Biochemist: The target is an anti-anti-sigma factor from Alphaproteobacteria: MIRLEESFLRVVMWLPESFDFRLRREFLMIYQNRPPETFYKIDFRAVTSIDSSALGMLLLMRSYCGEGNARIRLVHCNERIRKILKTALFDEYFDMT

The starting nanobody, numbered sequentially, is: QVQLQESGGGLVQAGGSLRLSCAASGSGVRLNAVGWYRQAPGKQREFVAISFDGGAAFAGSVKGRFTISRDNAKNTVYLQMNSLEPEDTAVYYCNVLKDEVLYWGQGTQVTVSA

A model of the two together, with the target as the first chain:
Amino acid sequence: MIRLEESFLRVVMWLPESFDFRLRREFLMIYQNRPPETFYKIDFRAVTSIDSSALGMLLLMRSYCGEGNARIRLVHCNERIRKILKTALFDEYFDMT
Amino acid sequence: QVQLQESGGGLVQAGGSLRLSCAASGSGVRLNAVGWYRQAPGKQREFVAISFDGGAAFAGSVKGRFTISRDNAKNTVYLQMNSLEPEDTAVYYCNVLKDEVLYWGQGTQVTVSA
């Protein structure tokens, strides 16, 4: 259950409490039919748990959106989630400001 | 309590192939999603590939040359590395996230000679 706010070439994604493998199809459907240059802001404020599939879903999205040209921003990660993501080097691959 | 072991590294000439294995043991572990990273001498560890239920993603530098497969009966994930280049020389690590902890294997050395 990912809530979306959409405008021209801009999507805000509000993630649910558990960001895990059960969201994989819903997550894919959000970006696969949009231009790769679309800007995405992924809001983690509700997220309290993630799994390895969540990491894979983000990296697959980055690949679709053009790798180093991808316009994906991760916001409002709590400290525990931020530490997991940084350990997996996501601060090198995503805008995590 | 996840233990990961990489294997299959070695010395290979440029253009050659290797298949790495990531085997898992421990309570409640399934290799649904496995990340592969590498670290060359004097460089930071970098992302190579990740497999998960329903997909896989690859770093741009290895896309088209590396693929991932799995054997669920053996709880093992494989990284097939083709068309190897000297720049692929590194220690290769697999990882998995379980119970909010990112577990790493000990690594396997891959050396690609010109």

Structural biologist: All structures and binding changes here come from computer prediction rather than laboratory measurement.

Biochemist: The first round makes D53N and L102M in the binder. D53 grazes target R24 and S53, while L102, in CDR3, rests on target T87 and A88. Is this affinity-enhancing, affinity-reducing or neutral?

Structural biologist: Strongly affinity-reducing, by prediction. No reliable complex emerges, so contacts cannot explain why such mild changes cost so much. The starting design remains the template.

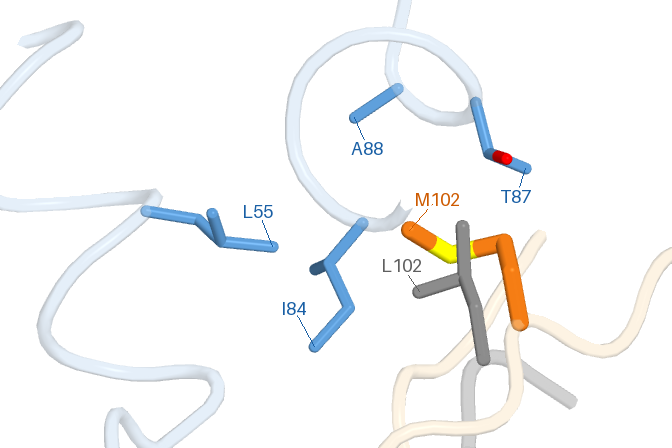
L102M near target T87 and A88, with the old side chain gray, the new one orange and target residues blue. Throughout, dashed lines are the polar contacts of just the one model drawn; the discussion ignores those that don't recur across predictions.

Biochemist: Next are V34M, A57S and E100L. V34 has no stable contact, and A57, in CDR2, lies against target L59 and L60. E100 salt-bridges target R80, hydrogen-bonds to target I50's backbone and touches I84. Gain or loss?

Structural biologist: A predicted gain, and this becomes the template. S57 keeps both leucine contacts and hydrogen-bonds to target L59's backbone. L100 trades polar bonds for packing on target S49, R80 and I84. M34 makes no lasting contact, while binder A33 gains a backbone bond to target S52. The salt bridge appears dispensable, though no change can take sole credit.

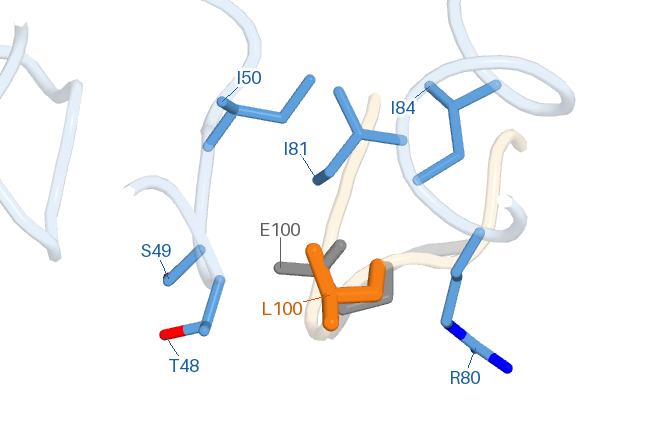
E100L beside target S49, I50, R80 and I84.

Biochemist: Now D53Y, L97Y and L102F. D53 brushes target F21 and R24, and L102 covers target T87 and A88. L97 nestles among target I50, D51, S52, L55 and I84, its backbone bonding to S52. Is binding lower or higher?

Structural biologist: Much lower in the prediction, with no trustworthy pose. Aromatic rings may be too bulky where the two leucines fit.

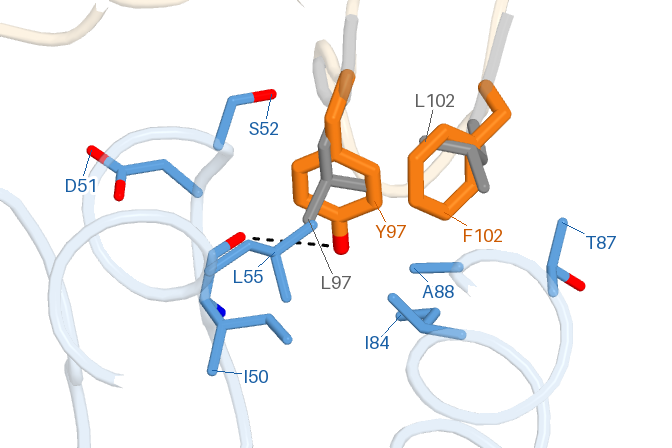
L97Y and L102F with target I50, L55, I84, T87 and A88.

Biochemist: How would you classify F52P, L100F and L102R? F52, in CDR2, lies across target S53, G56, M57 and L60; the leucines contact the target from CDR3.

Structural biologist: As sharply affinity-reducing in the model, which cannot place the binder confidently. Proline removes a broad ring and constrains the backbone, while arginine brings charge to an uncharged patch. Either could contribute.

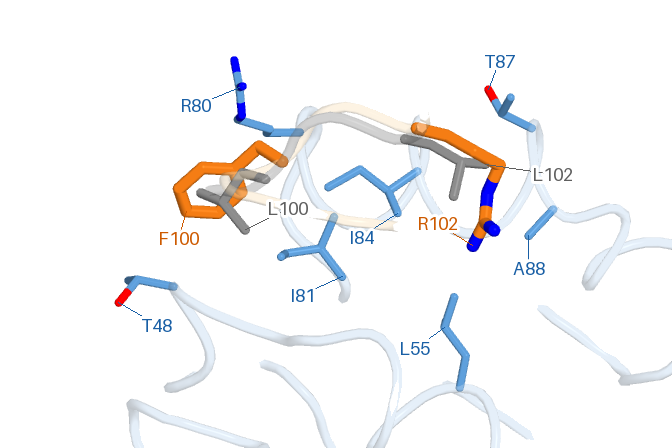
L100F and L102R overlaid on the template's pose, near target R80, I84 and A88.

Biochemist: Are N32D and S57V a gain or a loss? N32, in CDR1, has no persistent contact, and S57 bonds to target L59's backbone.

Structural biologist: A computed loss. D32 forms no steady contact either. V57 still touches target L59 and L60 but has no hydroxyl for the hydrogen bond, which may explain the drop. A new salt bridge from binder D53 to target R24 does not compensate.

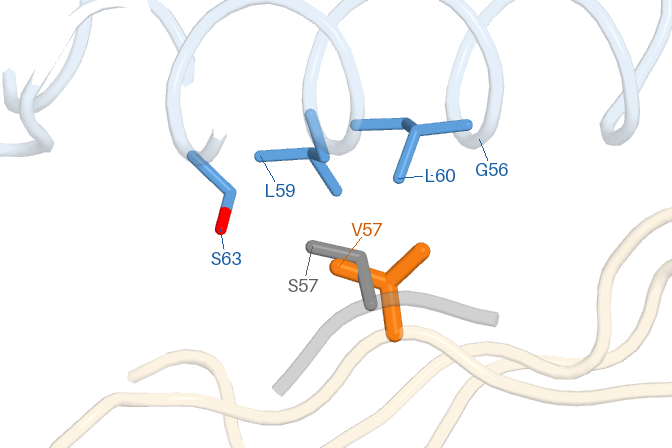
S57V beside target L59, L60 and S63.

Biochemist: Take I50S, F58L and L97S. Binder I50 sits on target L55, G56 and L59, F58 skims target E67, and L97 fills its niche by target L55 and I84. Lower or higher?

Structural biologist: Predicted binding is far lower, and the binder docks differently. S50 bonds to target E37, S97 touches target R71, and L58 has no stable partner. Shrinking two hydrophobic side chains probably removes the anchors of the original pose.

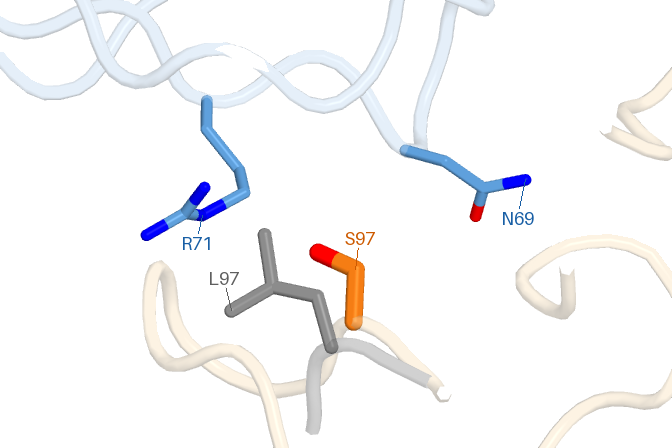
L97S near target N69 and R71, with the template overlaid on the variant's pose.

Biochemist: Classify F52R, A56L and L97E. A56 only grazes target L60, whereas F52 covers target G56 and M57, and L97 meets target I50 and L55.

Structural biologist: Heavily affinity-reducing, as modelled, with no convincing complex. Burying charges on these largely nonpolar surfaces would be costly, and E97 might also repel target D51.

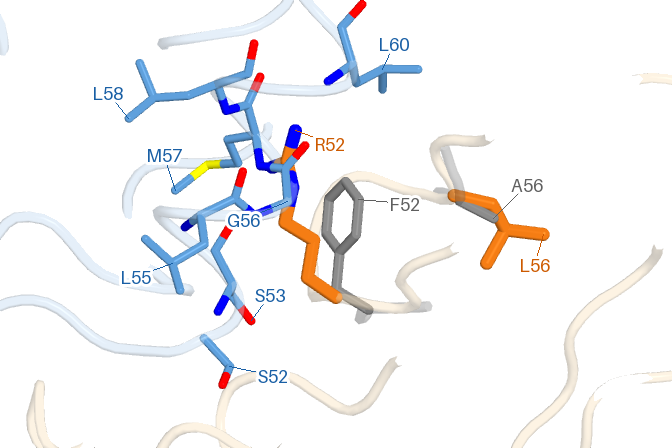
F52R and A56L overlaid on the template's pose, near target G56, M57 and L60.

Biochemist: What about L31I and A33G in CDR1? L31 has no steady contact; A33 touches target S52 and bonds to it through the backbone. Gain or loss?

Structural biologist: The prediction is a gain, so both join the template. G33 gives up the packing but keeps the bond, and binder N32 gains a backbone bond to target S53. I31 still has no stable contact. Losing the methyl may let the loop settle closer, although I31 could also shape it.

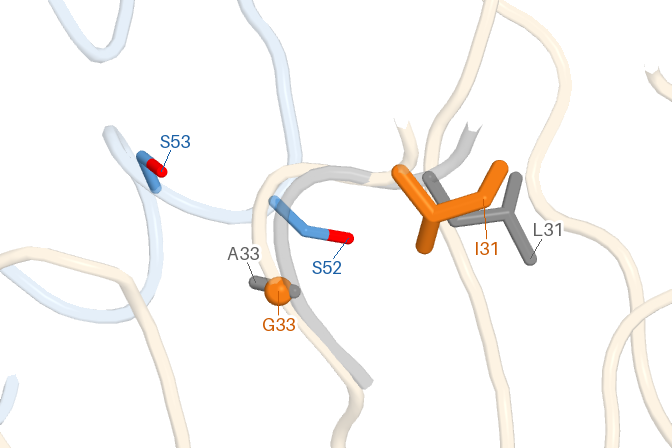
A33G and L31I near target S52 and S53.

Biochemist: Is binding lower or higher after D99N and L102E? D99 just reaches target R80, and L102 leans on target T87 and A88.

Structural biologist: Far lower, computationally. N99 brushes target S49 and I50, and E102 retains only T87. Binder N32, G33 and Y37 lose hydrogen bonds to target D51, S52 and A88, respectively. A carboxylate probably suits this patch poorly, loosening the wider interface.

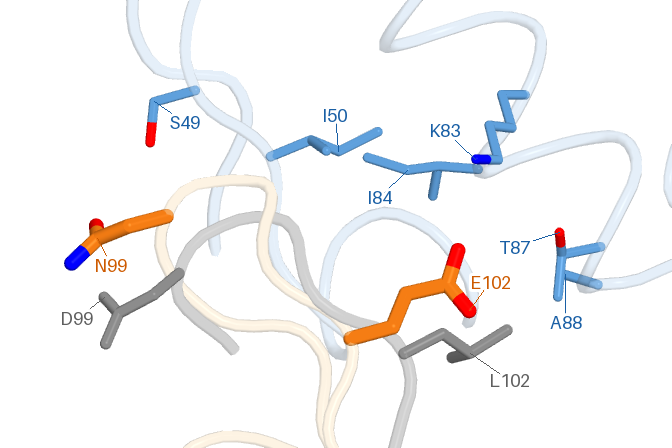
L102E and D99N near target S49, I50, T87 and A88.

Biochemist: Classify S57W with L97M. S57 bonds to target L59's backbone, and L97 both packs against target S52 and pairs with its backbone.

Structural biologist: Predicted to be affinity-reducing. W57 loses the L59 bond but reaches target Y93 and bonds to target S63. M97 keeps most neighbors, losing the S52 packing and backbone pairing. Binder N32, G33 and F47 also shed hydrogen bonds, so the extra packing seems to come at the expense of precise alignment.

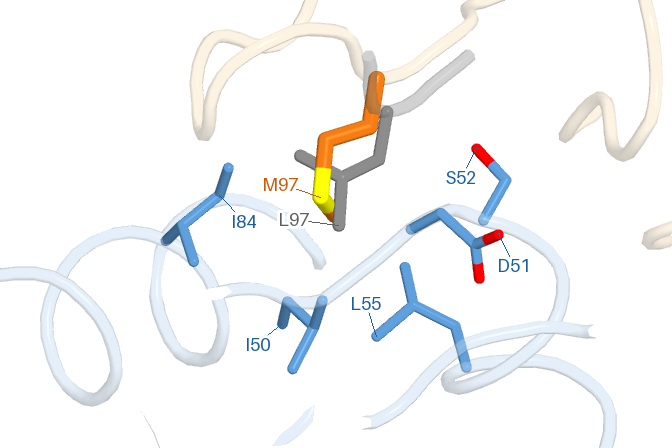
L97M among target I50, D51, S52, L55 and I84.

Biochemist: F52H, S57F and L97S come next. F52 and S57 share target L60, while L97 occupies the site by target L55 and I84. Gain or loss?

Structural biologist: A large predicted loss, without a dependable pose. Histidine is more polar than phenylalanine, F57 lacks the hydroxyl, and serine would leave leucine's space mostly empty. Their effects cannot be separated.

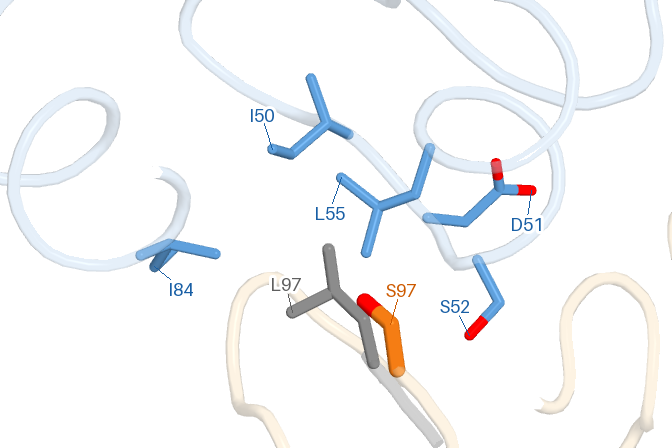
L97S overlaid on the template's pose, among target I50, L55 and I84.

Biochemist: And F52N, G54Y and L97D? G54 lies at the edge of target R24 and L60, while F52 and L97 supply broad hydrophobic contacts. Lower or higher?

Structural biologist: Binding is expected to be much lower, and no clear pose appears. Short polar side chains likely cannot replace that packing, especially an aspartate beside target D51.

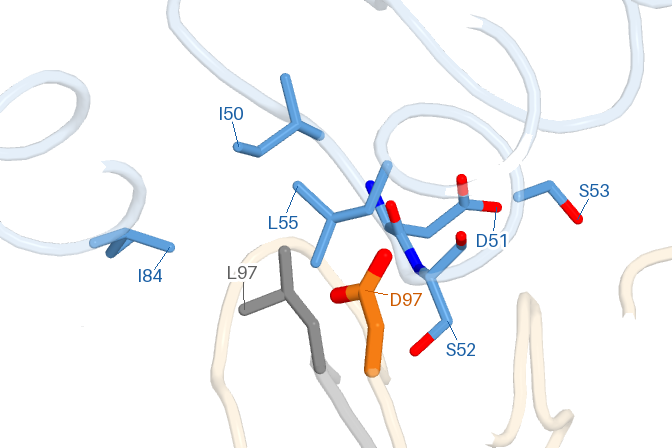
L97D overlaid on the template's pose, near target D51, S52 and L55.

Biochemist: How do you classify F52L and V96Q? F52 spans target S53, G56, M57 and L60, and V96 lightly touches target S52.

Structural biologist: Strongly affinity-reducing in the prediction. L52 keeps those partners and adds target F21, while Q96 remains marginal. Binder D53 and S57 gain polar contacts, but N32, G33 and K63 lose hydrogen bonds. Leucine may seat the binder differently from a flat ring, or glutamine may disturb CDR3.

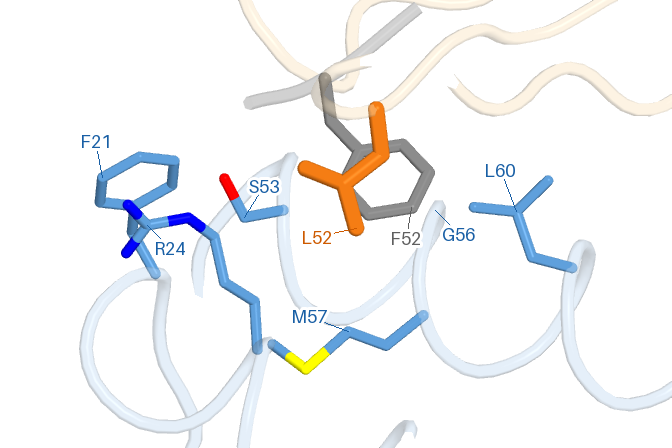
F52L with target F21, S53, G56, M57 and L60.

Biochemist: Consider N32Y, D53A and L102Q. N32 now touches target F21 and bonds to target D51 and S53. D53 is peripheral, and L102 covers target T87 and A88. Gain or loss?

Structural biologist: A large modelled loss. Y32 keeps F21 and S53 but not D51, A53 touches target R24, and Q102 exchanges target A88 for I84. G33's bond to target S52 disappears too. Tyrosine may be too large to preserve CDR1's bonding pattern.

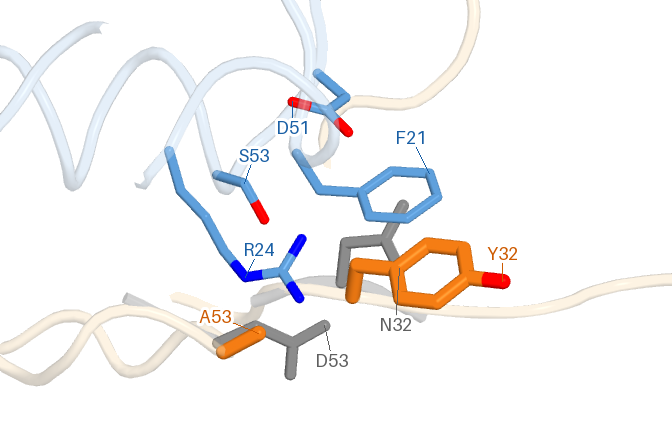
N32Y and D53A near target F21, R24, D51 and S53.

Biochemist: Is binding lower or higher with N32M and G33S? The old pair hydrogen-bonds to target D51, S52 and S53.

Structural biologist: The model puts it far lower. M32 has no stable contact, while S33 touches target S52 and bonds to target S53's backbone. Binder D53 salt-bridges target R24, again without rescue. The loop seems to depend on asparagine's amide, glycine's small size, or both.

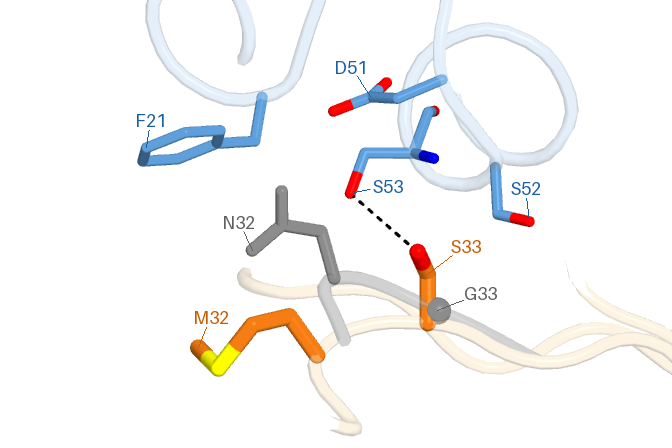
G33S and N32M beside target F21, D51, S52 and S53.

Biochemist: Classify R30Y, N32W and F52L. R30 skims target F21, N32 bonds to target D51 and S53, and F52 lies over target G56 and M57.

Structural biologist: Markedly affinity-reducing, by prediction. Y30 makes no lasting contact, W32 retains only F21, and L52 again adds F21 to its partners. Binder G33 and K63 lose their bonds. Packing around target F21 apparently cannot replace those hydrogen bonds.

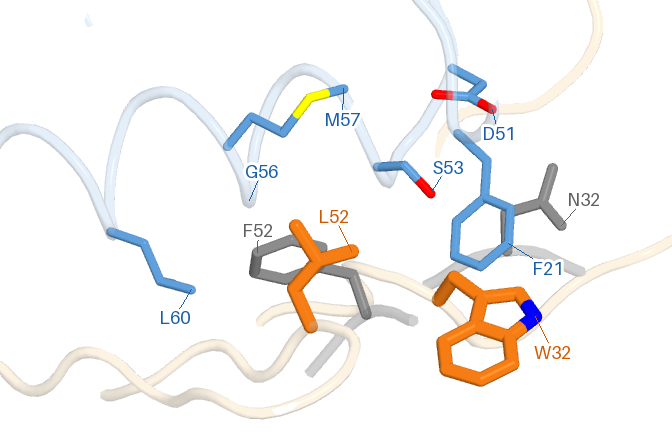
F52L and N32W near target F21, D51, G56 and M57.

Biochemist: Are R30K, L97W and L102V a gain or a loss? R30 is marginal at target F21, L97 sits between target I50, L55 and I84, and L102 meets target A88.

Structural biologist: A severe predicted loss, with no credible pose. Tryptophan could overfill its site and valine fall short of its partners, though no contacts confirm this.

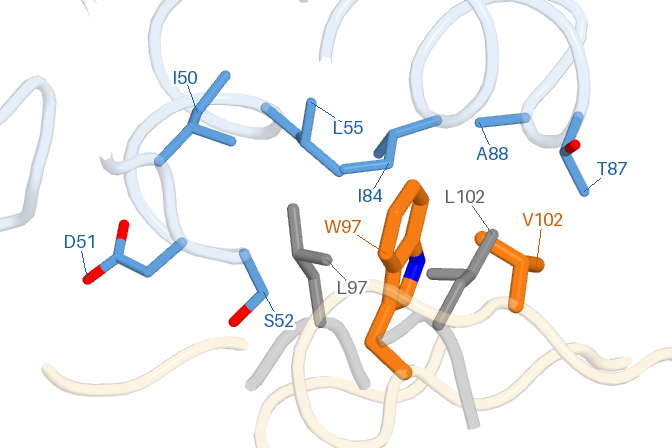
L97W and L102V with target I50, L55, I84, T87 and A88.

Biochemist: With G33F and L97I, both changes replace residues whose backbones bond to target S52. Lower or higher?

Structural biologist: Much lower as computed, with the pose unresolved. A ring at 33 would probably crowd S52, and isoleucine branches nearer the backbone than leucine does. Either might spoil the approach.

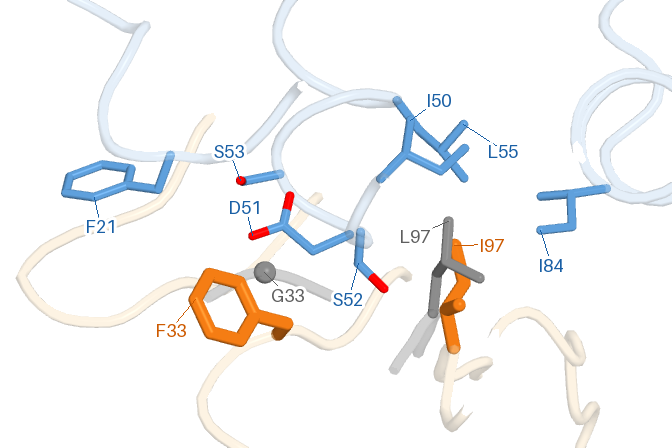
L97I and G33F around target D51, S52, S53 and L55.

Biochemist: Which design is best overall?

Structural biologist: The template carrying L31I, A33G, V34M, A57S and E100L. It is predicted to bind far better than the start, with a confidently modelled interface: QVQLQESGGGLVQAGGSLRLSCAASGSGVRINGMGWYRQAPGKQREFVAISFDGGASFAGSVKGRFTISRDNAKNTVYLQMNSLEPEDTAVYYCNVLKDLVLYWGQGTQVTVSA

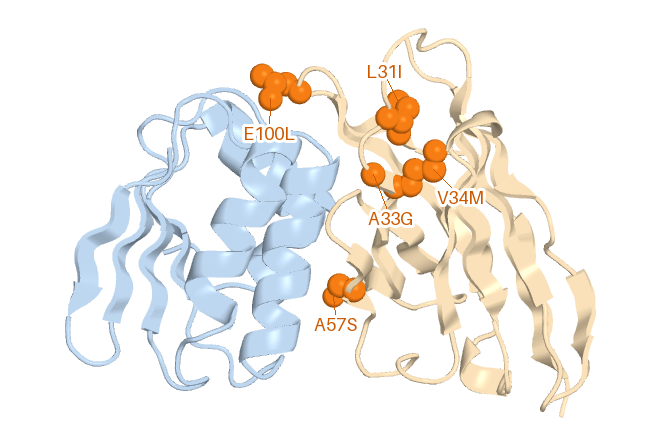
The final complex, with the target pale blue, the binder pale orange and changed side chains as orange spheres.

Biochemist: What does this target want from a binder?

Structural biologist: The predictions favor hydrophobic cover for two helical surfaces. Binder F47, I50 and F52 cover the stretch from target L55 to L60, while L97, L100, L102 and Y37 cover the one from target R80 to L89. Leucine is preferred at 97 and 102, and phenylalanine at 52.

They also favor close hydrogen bonding: binder N32, G33 and L97 to target D51, S52 and S53, and a small serine at 57 to target L59's backbone. In the framework, Y37 bonds to target A88, F47's backbone to Y93, and K63 to target S63, with a salt bridge to E67.

The predictions discourage charged or polar replacements at 52, 97 and 102, and bulk at 32, 33, 57 and 97. Even conservative swaps appear in losing variants, but every round combines changes, so each individual preference remains an inference.